# Nanobody mutations at a helical surface of an XRE family regulator

Target, an XRE family transcriptional regulator from Bacteroidota (possibly a single domain of it): MPKQSSLLGTALRQQRESKKLLLRQVAAAIEVDTAFISKVERGEKRASKEQLRKLATVLDLTEPFLSKLWLADKLIETIKGEDQASEALKLAAKQLKQTI

Starting nanobody (VHH): EVQLLESGGGLVQPGGSLRLSCAASGRIFDIDYSAWFRQAPGKERELVSEIEDSGSTKYADSVKGRFTISRDNSKNTLYLQMNSLKPEDTAVYYCNAFALAGGEWGLYWGQGTLVTVSS

Computed backbone of the complex, before any changes:
């Protein structure tokens, strides 16, 4: 249930549909099977970083944008349902600024 | 329903300037990412510039120093200031945004505005 609201998957599906591309066409372009693209779009599988680069090219999006959504999905999955999720994210953001 | 509408395109001589606008209609609660893309005749659509929610910007090498992306959050409007225009800047320019509307994040595209740079 929770994985069906993927930020990355939503953006990929919407862009693919706006370009009138089939799942099979995208799968062929990035050399994966059609079921994999379908699962990524539904948030049931996580694409690799290299696959994000290829998806950006075929869908006329940018790799940094897709990577941000990919990371956001991963973070949400990790902290979803945790009482301290919001506070942990705030602390992580502070720490990240300190180590840059 | 959220719709993006570009304006400000037109015919301009080389060396001229144009300012493109992209207005969002409908109720938008938040915008995470905004960008301008362009598509010249016979070419694939390419990124021109993008702006993150933080205000961080990125530009295609071909437009650096000539184009400036900006956003007015109070009006939910994205801008592209295009200076020192060249014939190779001729293209249809598209507005793109990843936005929260109706409780869901979604990717939106405008219909495009034509920019022609010619003598």
């Amino acid at each position: 249930m929770p994985k069906q609201s993927s930020l990355l998957g939503t953006a990929l599906r919407q862009q693919r549909e706006s370009k009138k591309l089939l799942l099979r066409q995208v799968a062929a372009a990035i050399e994966v099977d059609t079921a994999f693209i379908s699962k990524v779009e539904r948030g049931e599988k996580r694409a690799s970083k290299e696959q994000l680069r290829k998806l950006a090219t075929v869908l006329d999006l940018t790799e940094p944008f897709l990577s941000k959504l990919w990371l956001a999905d991963k973070l949400i999955e990790t902290i979803k349902g945790e009482d301290q999720a919001s506070e942990a994210l705030k602390l992580a953001a502070k720490q990240l600024k300190q180590t840059i | 329903e959220v719709q993006l509408l570009e304006s400000g395109g037109g015919l301009v001589q080389p060396g001229g300037s144009l300012r493109l606008s992209c207005a969002a209609s409908g109720r938008i609660f938040d915008i995470d990412y905004s960008a301008w893309f362009r598509q010249a005749p016979g070419k694939e659509r390419e990124l021109v510039s993008e702006i993150e929610d933080s205000g961080s910007t990125k530009y295609a090498d071909s437009v650096k120093g000539r184009f400036t992306i900006s956003r007015d959050n109070s009006k939910n409007t994205l801008y592209l200031q295009m200076n020192s225009l060249k014939p190779e800047d001729t293209a249809v320019y598209y507005c793109n945004a990843f936005a929260l509307a109706g409780g869901e994040w979604g990717l939106y595209w405008g219909q495009g505005t034509l920019v022609t740079v010619s003598s």

Residues are numbered sequentially along each chain, without an antibody numbering scheme. All structures were modeled, and every statement about binding is a prediction from those models, not a measurement.

The site was largely helical. It included the target's nonpolar Leu7, Phe65 and Leu69, its polar Gln14, Gln15 and Lys68, and a loop running from Asp60 to Thr62. The starting nanobody met this surface with all three complementarity-determining regions (CDRs) and part of its framework. Each variant was made from, and compared with, the best design up to that point, called the template.

## CDR1 and its neighbors around target Lys68 and Phe65

The first mutation was Glu52 to Thr, in CDR2, where the glutamate formed a salt bridge with target Lys68. The predicted effect was neutral, and the starting design remained the template. The threonine only grazed Lys68, and binder Leu107 lost contact with target Leu61. The salt bridge appeared dispensable, perhaps because binder Asp32 also paired with that lysine.

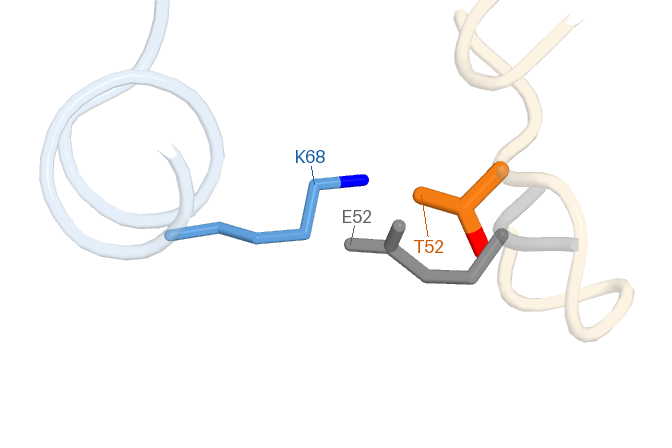
Glu52 to Thr near target Lys68, with the old side chain in gray, the new one in orange and the target residue in blue. Only one of the repeated predictions is pictured each time, with dashes for its possible hydrogen bonds; some don't hold up in repeat predictions, and the text doesn't count them.

In CDR1, Tyr33 rested against target Phe65, and the next variant changed Tyr33 to Glu. Predicted binding was about the same, so the mutation was not kept. The glutamate gave up the aromatic contact and formed a salt bridge with target Lys68, and the two changes may have offset each other.

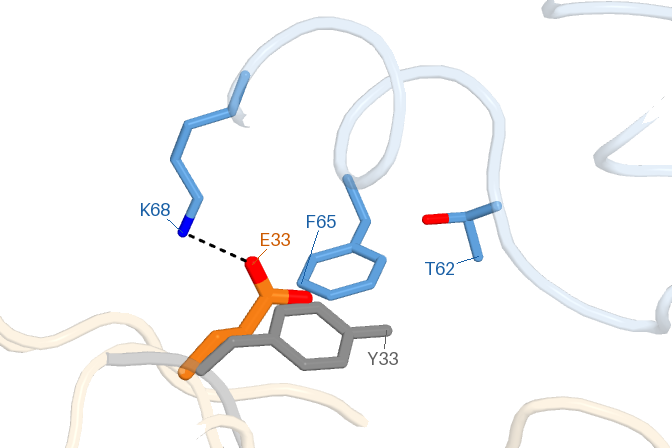
Tyr33 to Glu, shown with target Thr62, Phe65 and Lys68.

One variant combined Asp32 to Glu in CDR1 with Gly106 to Tyr in CDR3. The aspartate had been paired with target Lys68, while the glycine lay at the edge of target Gln14. This variant was a poorer predicted binder and was discarded. Glu32 retained the salt bridge and added a backbone hydrogen bond with Lys68, Tyr106 lay against Gln14, and binder Phe98 reached target Ala11. These added contacts did not explain the decline. Replacing a flexible glycine may have strained the loop, but neither mutation was tested alone.

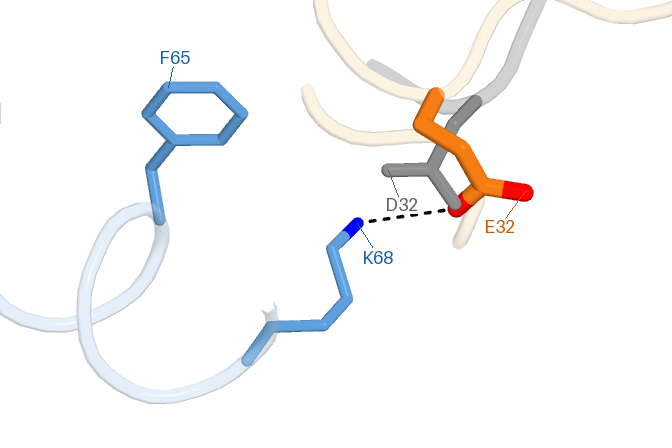
Asp32 to Glu, shown with target Phe65 and Lys68.

Asp32 to Asn, which removed the charge facing target Lys68, was paired with Leu107 to Lys in CDR3. The leucine had packed against target Gln15, Leu61 and Phe65 and made a backbone hydrogen bond with Gln14. The predicted effect was negative, and the template was unchanged. The nanobody adopted a different pose, with Asn32 against target Phe65 and Lys107 hydrogen-bonded to target Gln15 and Ser18. A charged side chain may have been unable to settle where the leucine sat, although the asparagine could also have contributed.

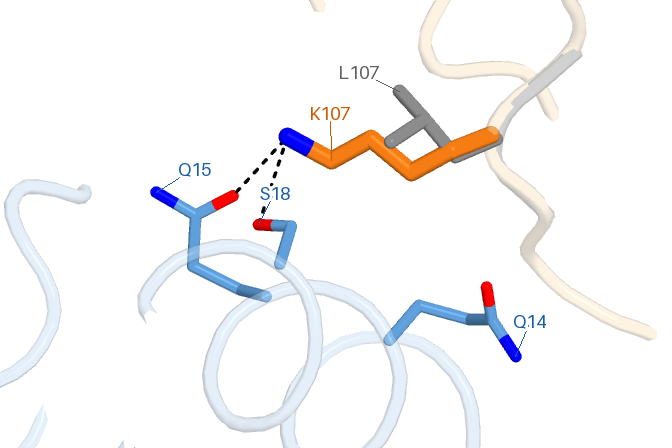
Leu107 to Lys with target Gln14, Gln15 and Ser18, the old binder being overlaid on the new pose.

Tyr33 to His placed a smaller, more polar ring at the CDR1 position touching target Phe65. It was expected to leave affinity essentially unchanged and was not adopted. Histidine still packed against Phe65, suggesting that this contact did not specifically require tyrosine.

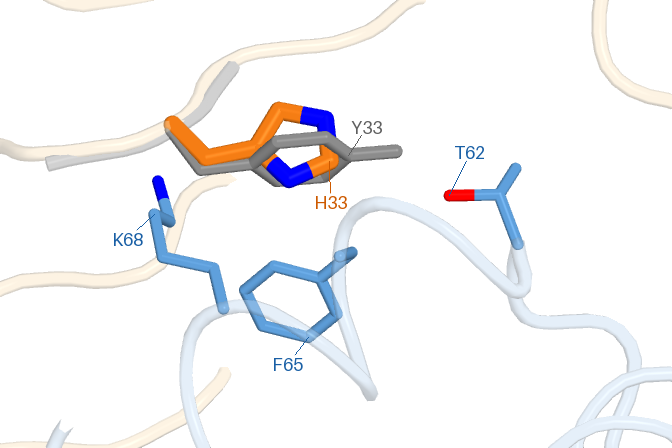
Tyr33 to His, shown with target Thr62, Phe65 and Lys68.

The adjacent mutation, Ser34 to Met, altered a CDR1 residue with no stable target contact. The variant was neither a better nor a poorer predicted binder, and the template stood. Methionine made no stable contact either, so the position probably had little direct part in recognition.

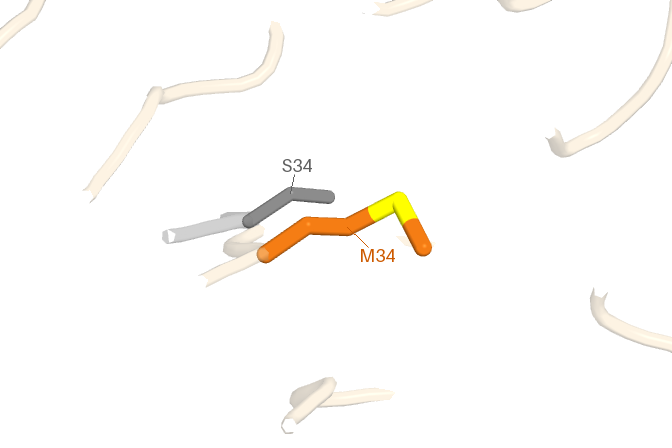
Ser34 to Met, with no target residue close enough to be drawn.

## CDR3 on the helices and CDR2 at target Thr62

Phe98 to Val shortened a CDR3 side chain that lay against target Leu7, Phe65 and Leu69. The predicted effect was strongly negative, and the variant was dropped. The nanobody could no longer be placed on the target with confidence. Valine was presumably too small to span the three hydrophobic residues, which pointed to Phe98 as an anchor.

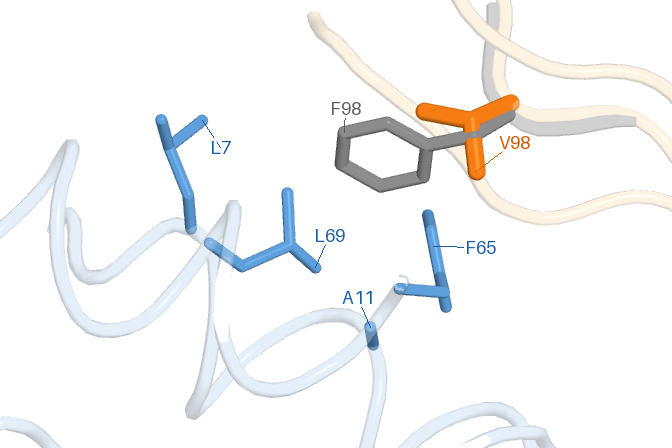
Phe98 to Val, overlaid on the earlier design's pose with target Leu7, Ala11, Phe65 and Leu69.

In CDR2, Glu50 was hydrogen-bonded to target Thr62. Changing Glu50 to Ser made no appreciable difference to predicted affinity, and the glutamate stayed in the template. The shorter serine made only marginal contact with Thr62. The hydrogen bond therefore seemed to contribute little, as is common when water can substitute for a polar partner.

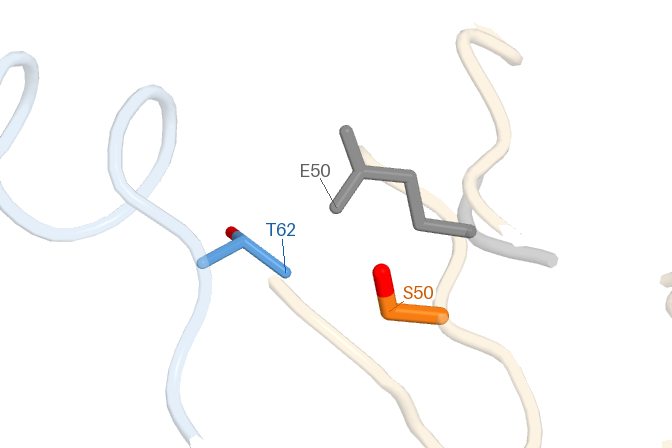
Ser in place of Glu50, shown with target Thr62.

Leu107 to Asp introduced a carboxylate where the CDR3 leucine had touched target Gln14, Gln15, Leu61 and Phe65. This mutation was expected to reduce affinity sharply and was rejected. No reliable bound pose emerged. The likely cause was the cost of stripping water from a charge beside Leu61 and Phe65, together with the loss of nonpolar packing. That reading also fitted the earlier variant containing Lys107.

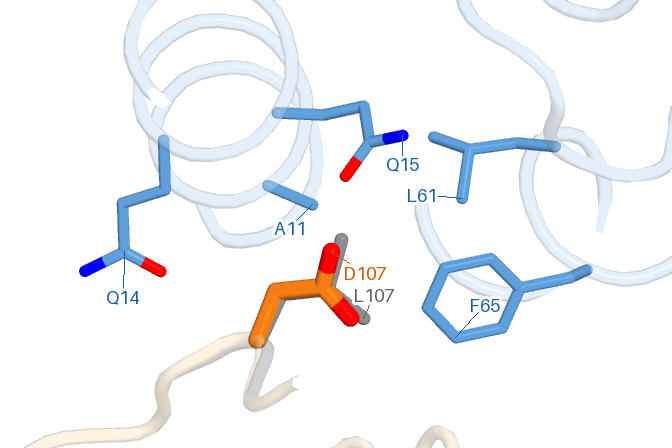
Leu107 to Asp, overlaid on the earlier design's pose with target Ala11, Gln14, Gln15, Leu61 and Phe65.

Trp105, also in CDR3, covered target Leu7. Mutating Trp105 to Asn gave a poorer predicted binder, leaving the starting design as the template. The asparagine brushed target Gln4, Leu7, Thr10 and Gln14 without packing firmly on any. Elsewhere, binder Phe37 reached target Asp60, and binder Glu50 replaced Leu47 in packing on target Thr62. A small amide probably could not shield Leu7 as the broad indole ring had.

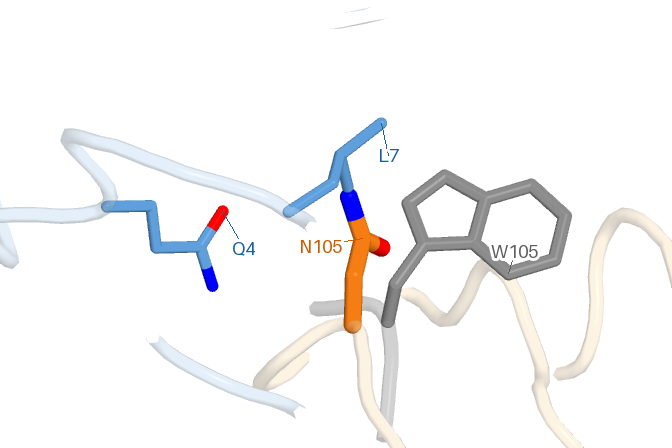
Trp105 to Asn, shown with target Gln4 and Leu7.

## Contacts across the three CDRs

Asp32 to Ser was combined with Leu107 to Met. These mutations replaced the CDR1 aspartate paired with target Lys68 and the CDR3 leucine lying among target Gln14, Gln15, Leu61 and Phe65. The predicted effect was positive, and this variant became the template.

Ser32 hydrogen-bonded to Lys68 through both side-chain and backbone interactions. Met107 kept the backbone bond with Gln14 and packed against target Ala11, Gln14 and Phe65. Binder Leu47 traded its packing on target Thr62 for a backbone hydrogen bond with target Asp60. Binder Glu50 now packed on Thr62 and Phe98 on Ala11, while binder Trp109 lost its hydrogen bond to Gln15. The interface may have settled into a closer fit, but this comparison could not assign the gain to either mutation.

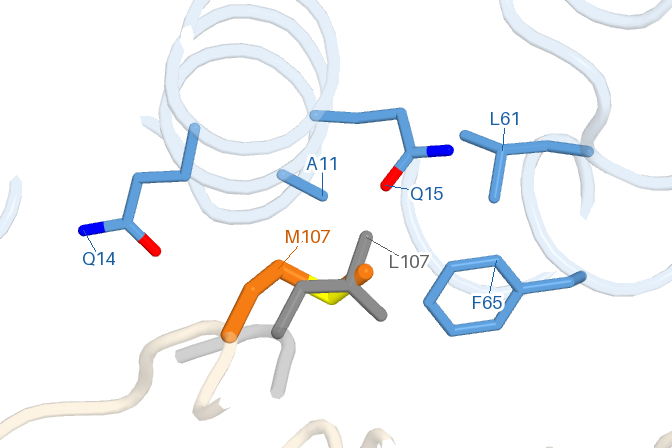
Leu107 to Met, shown with target Ala11, Gln14, Gln15, Leu61 and Phe65.

Lys58 to Tyr changed a CDR2 residue that had only skimmed target Thr62 and Pro64. The mutation was expected to enhance affinity and was carried forward with Ser32 and Met107. The tyrosine packed against Thr62. In addition, binder Glu52 came against target Phe65, and binder Asp53 formed a salt bridge with target Lys68. A rigid ring probably offered the target loop a better packing surface than the flexible lysine, and may have helped seat the rest of CDR2.

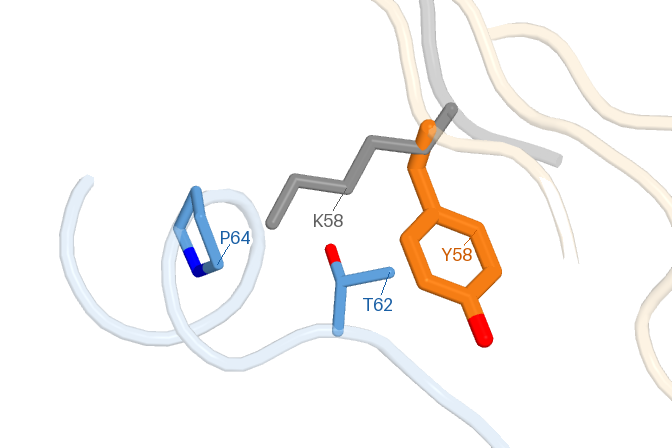
Lys58 to Tyr, shown with target Thr62 and Pro64.

In this template, Glu50 both packed on target Thr62 and hydrogen-bonded to it. Glu50 to Asp, which shortened the CDR2 side chain by one carbon, had a neutral predicted effect and was not retained. Aspartate preserved the hydrogen bond but not the packing. As with serine, the position seemed tolerant of a shorter polar residue.

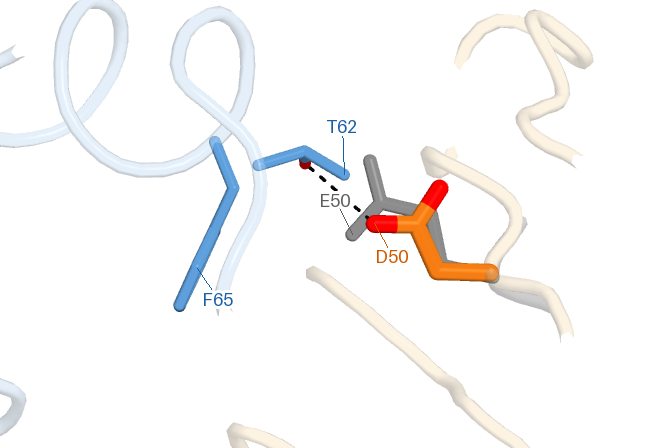
Glu50 to Asp, shown with target Thr62 and Phe65.

Glu104 to Asp made the same substitution in CDR3, at a residue in glancing contact with target Gln4. Predicted affinity held level, and the template did not change. The aspartate was equally peripheral, which probably explained why side-chain length mattered so little.

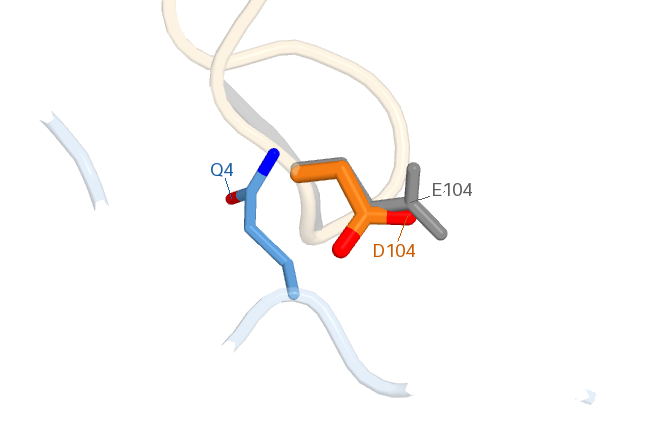
Glu104 to Asp, shown with target Gln4.

Met107 to Leu restored the original CDR3 residue where methionine had packed against target Ala11, Gln14 and Phe65. The variant was a comparable predicted binder, and methionine was left in place. Leucine packed on Ala11, Gln14 and Gln15 and kept the backbone hydrogen bond with Gln14. Either nonpolar side chain thus appeared adequate. This suggested that the earlier double mutation owed more to Ser32, with the caveat that the reversion was made with Tyr58 present.

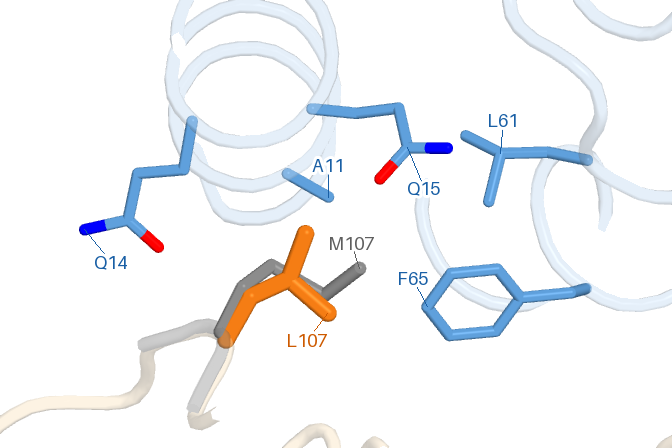
Met107 to Leu, shown with target Ala11, Gln14, Gln15, Leu61 and Phe65.

Asp53 to Asn neutralized the CDR2 residue that had come to form a salt bridge with target Lys68. No real change in affinity was predicted, and the aspartate was kept. Asparagine had no persistent target contact. The bridge was therefore unlikely to have been the main benefit of Tyr58, and other partners for Lys68 may have made it redundant.

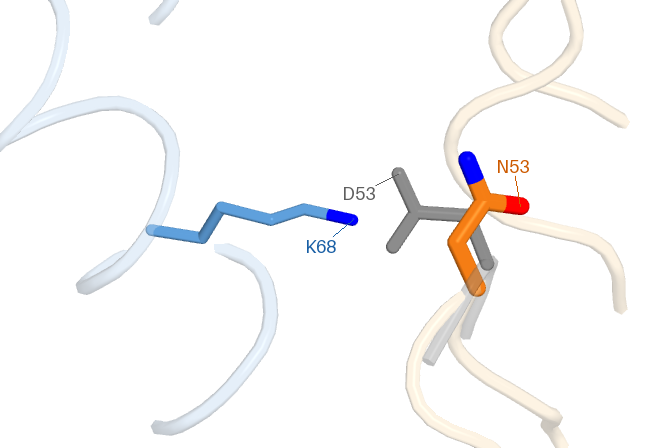
Asp53 to Asn, shown with target Lys68.

Tyr33 to Arg placed a long, positively charged side chain at the CDR1 position resting on target Phe65. This variant was a better predicted binder and replaced the template. Arginine still packed against Phe65, and binder Met107 gained contact with target Gln15. A cation–π interaction with the phenyl ring was one possible explanation, since neither glutamate nor a neutral histidine could provide it. However, those residues were tried in an earlier template, and the contacts alone did not establish the cause.

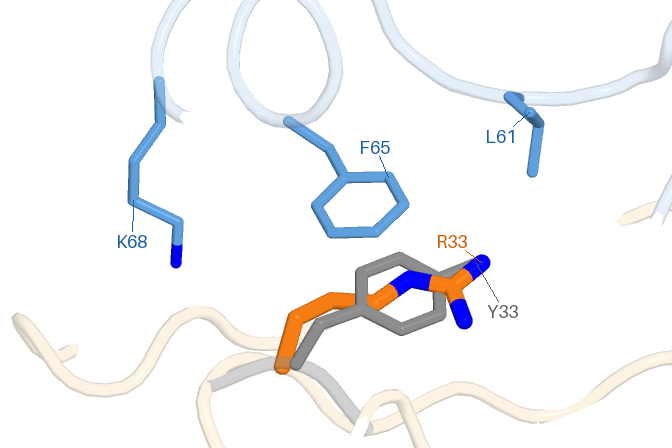
Tyr33 to Arg, shown with target Leu61, Phe65 and Lys68.

## The resulting interface

The best design overall carried Asp32 to Ser, Tyr33 to Arg, Lys58 to Tyr and Leu107 to Met. It was a much better predicted binder than the starting nanobody, and its interface was modeled with confidence.

Final nanobody: EVQLLESGGGLVQPGGSLRLSCAASGRIFDISRSAWFRQAPGKERELVSEIEDSGSTYYADSVKGRFTISRDNSKNTLYLQMNSLKPEDTAVYYCNAFALAGGEWGMYWGQGTLVTVSS

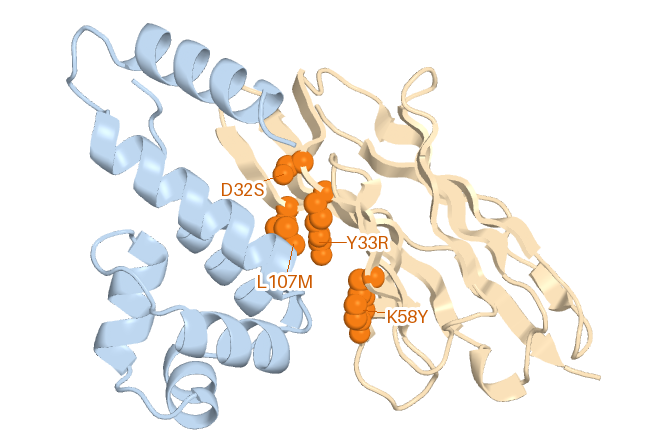
The final complex, with the target in pale blue, the binder in pale orange and the side chains that differ from the start as orange spheres.

The predictions favored an interface built on hydrophobic CDR3 residues. Binder position 98 called for a large nonpolar side chain, with phenylalanine covering target Ala11, Phe65 and Leu69 in the final model. Position 105 was better served by tryptophan over target Leu7 than by a small amide. Position 107 accepted leucine or methionine beside target Gln14 and Gln15, with a backbone hydrogen bond to Gln14.

Around this core, the models favored tyrosine at binder position 58 against target Thr62, arginine at 33 against target Phe65 and, less certainly, a small hydrogen-bonding serine at 32 beside target Lys68. Individual salt bridges to Lys68 from binder positions 52 and 53 appeared expendable, and the substitutions tried at 34, 50 and 104 made little difference. The changes to avoid, according to the predictions, were shrinking the aromatic side chains at binder positions 98 and 105 and placing a charge, particularly aspartate, at 107.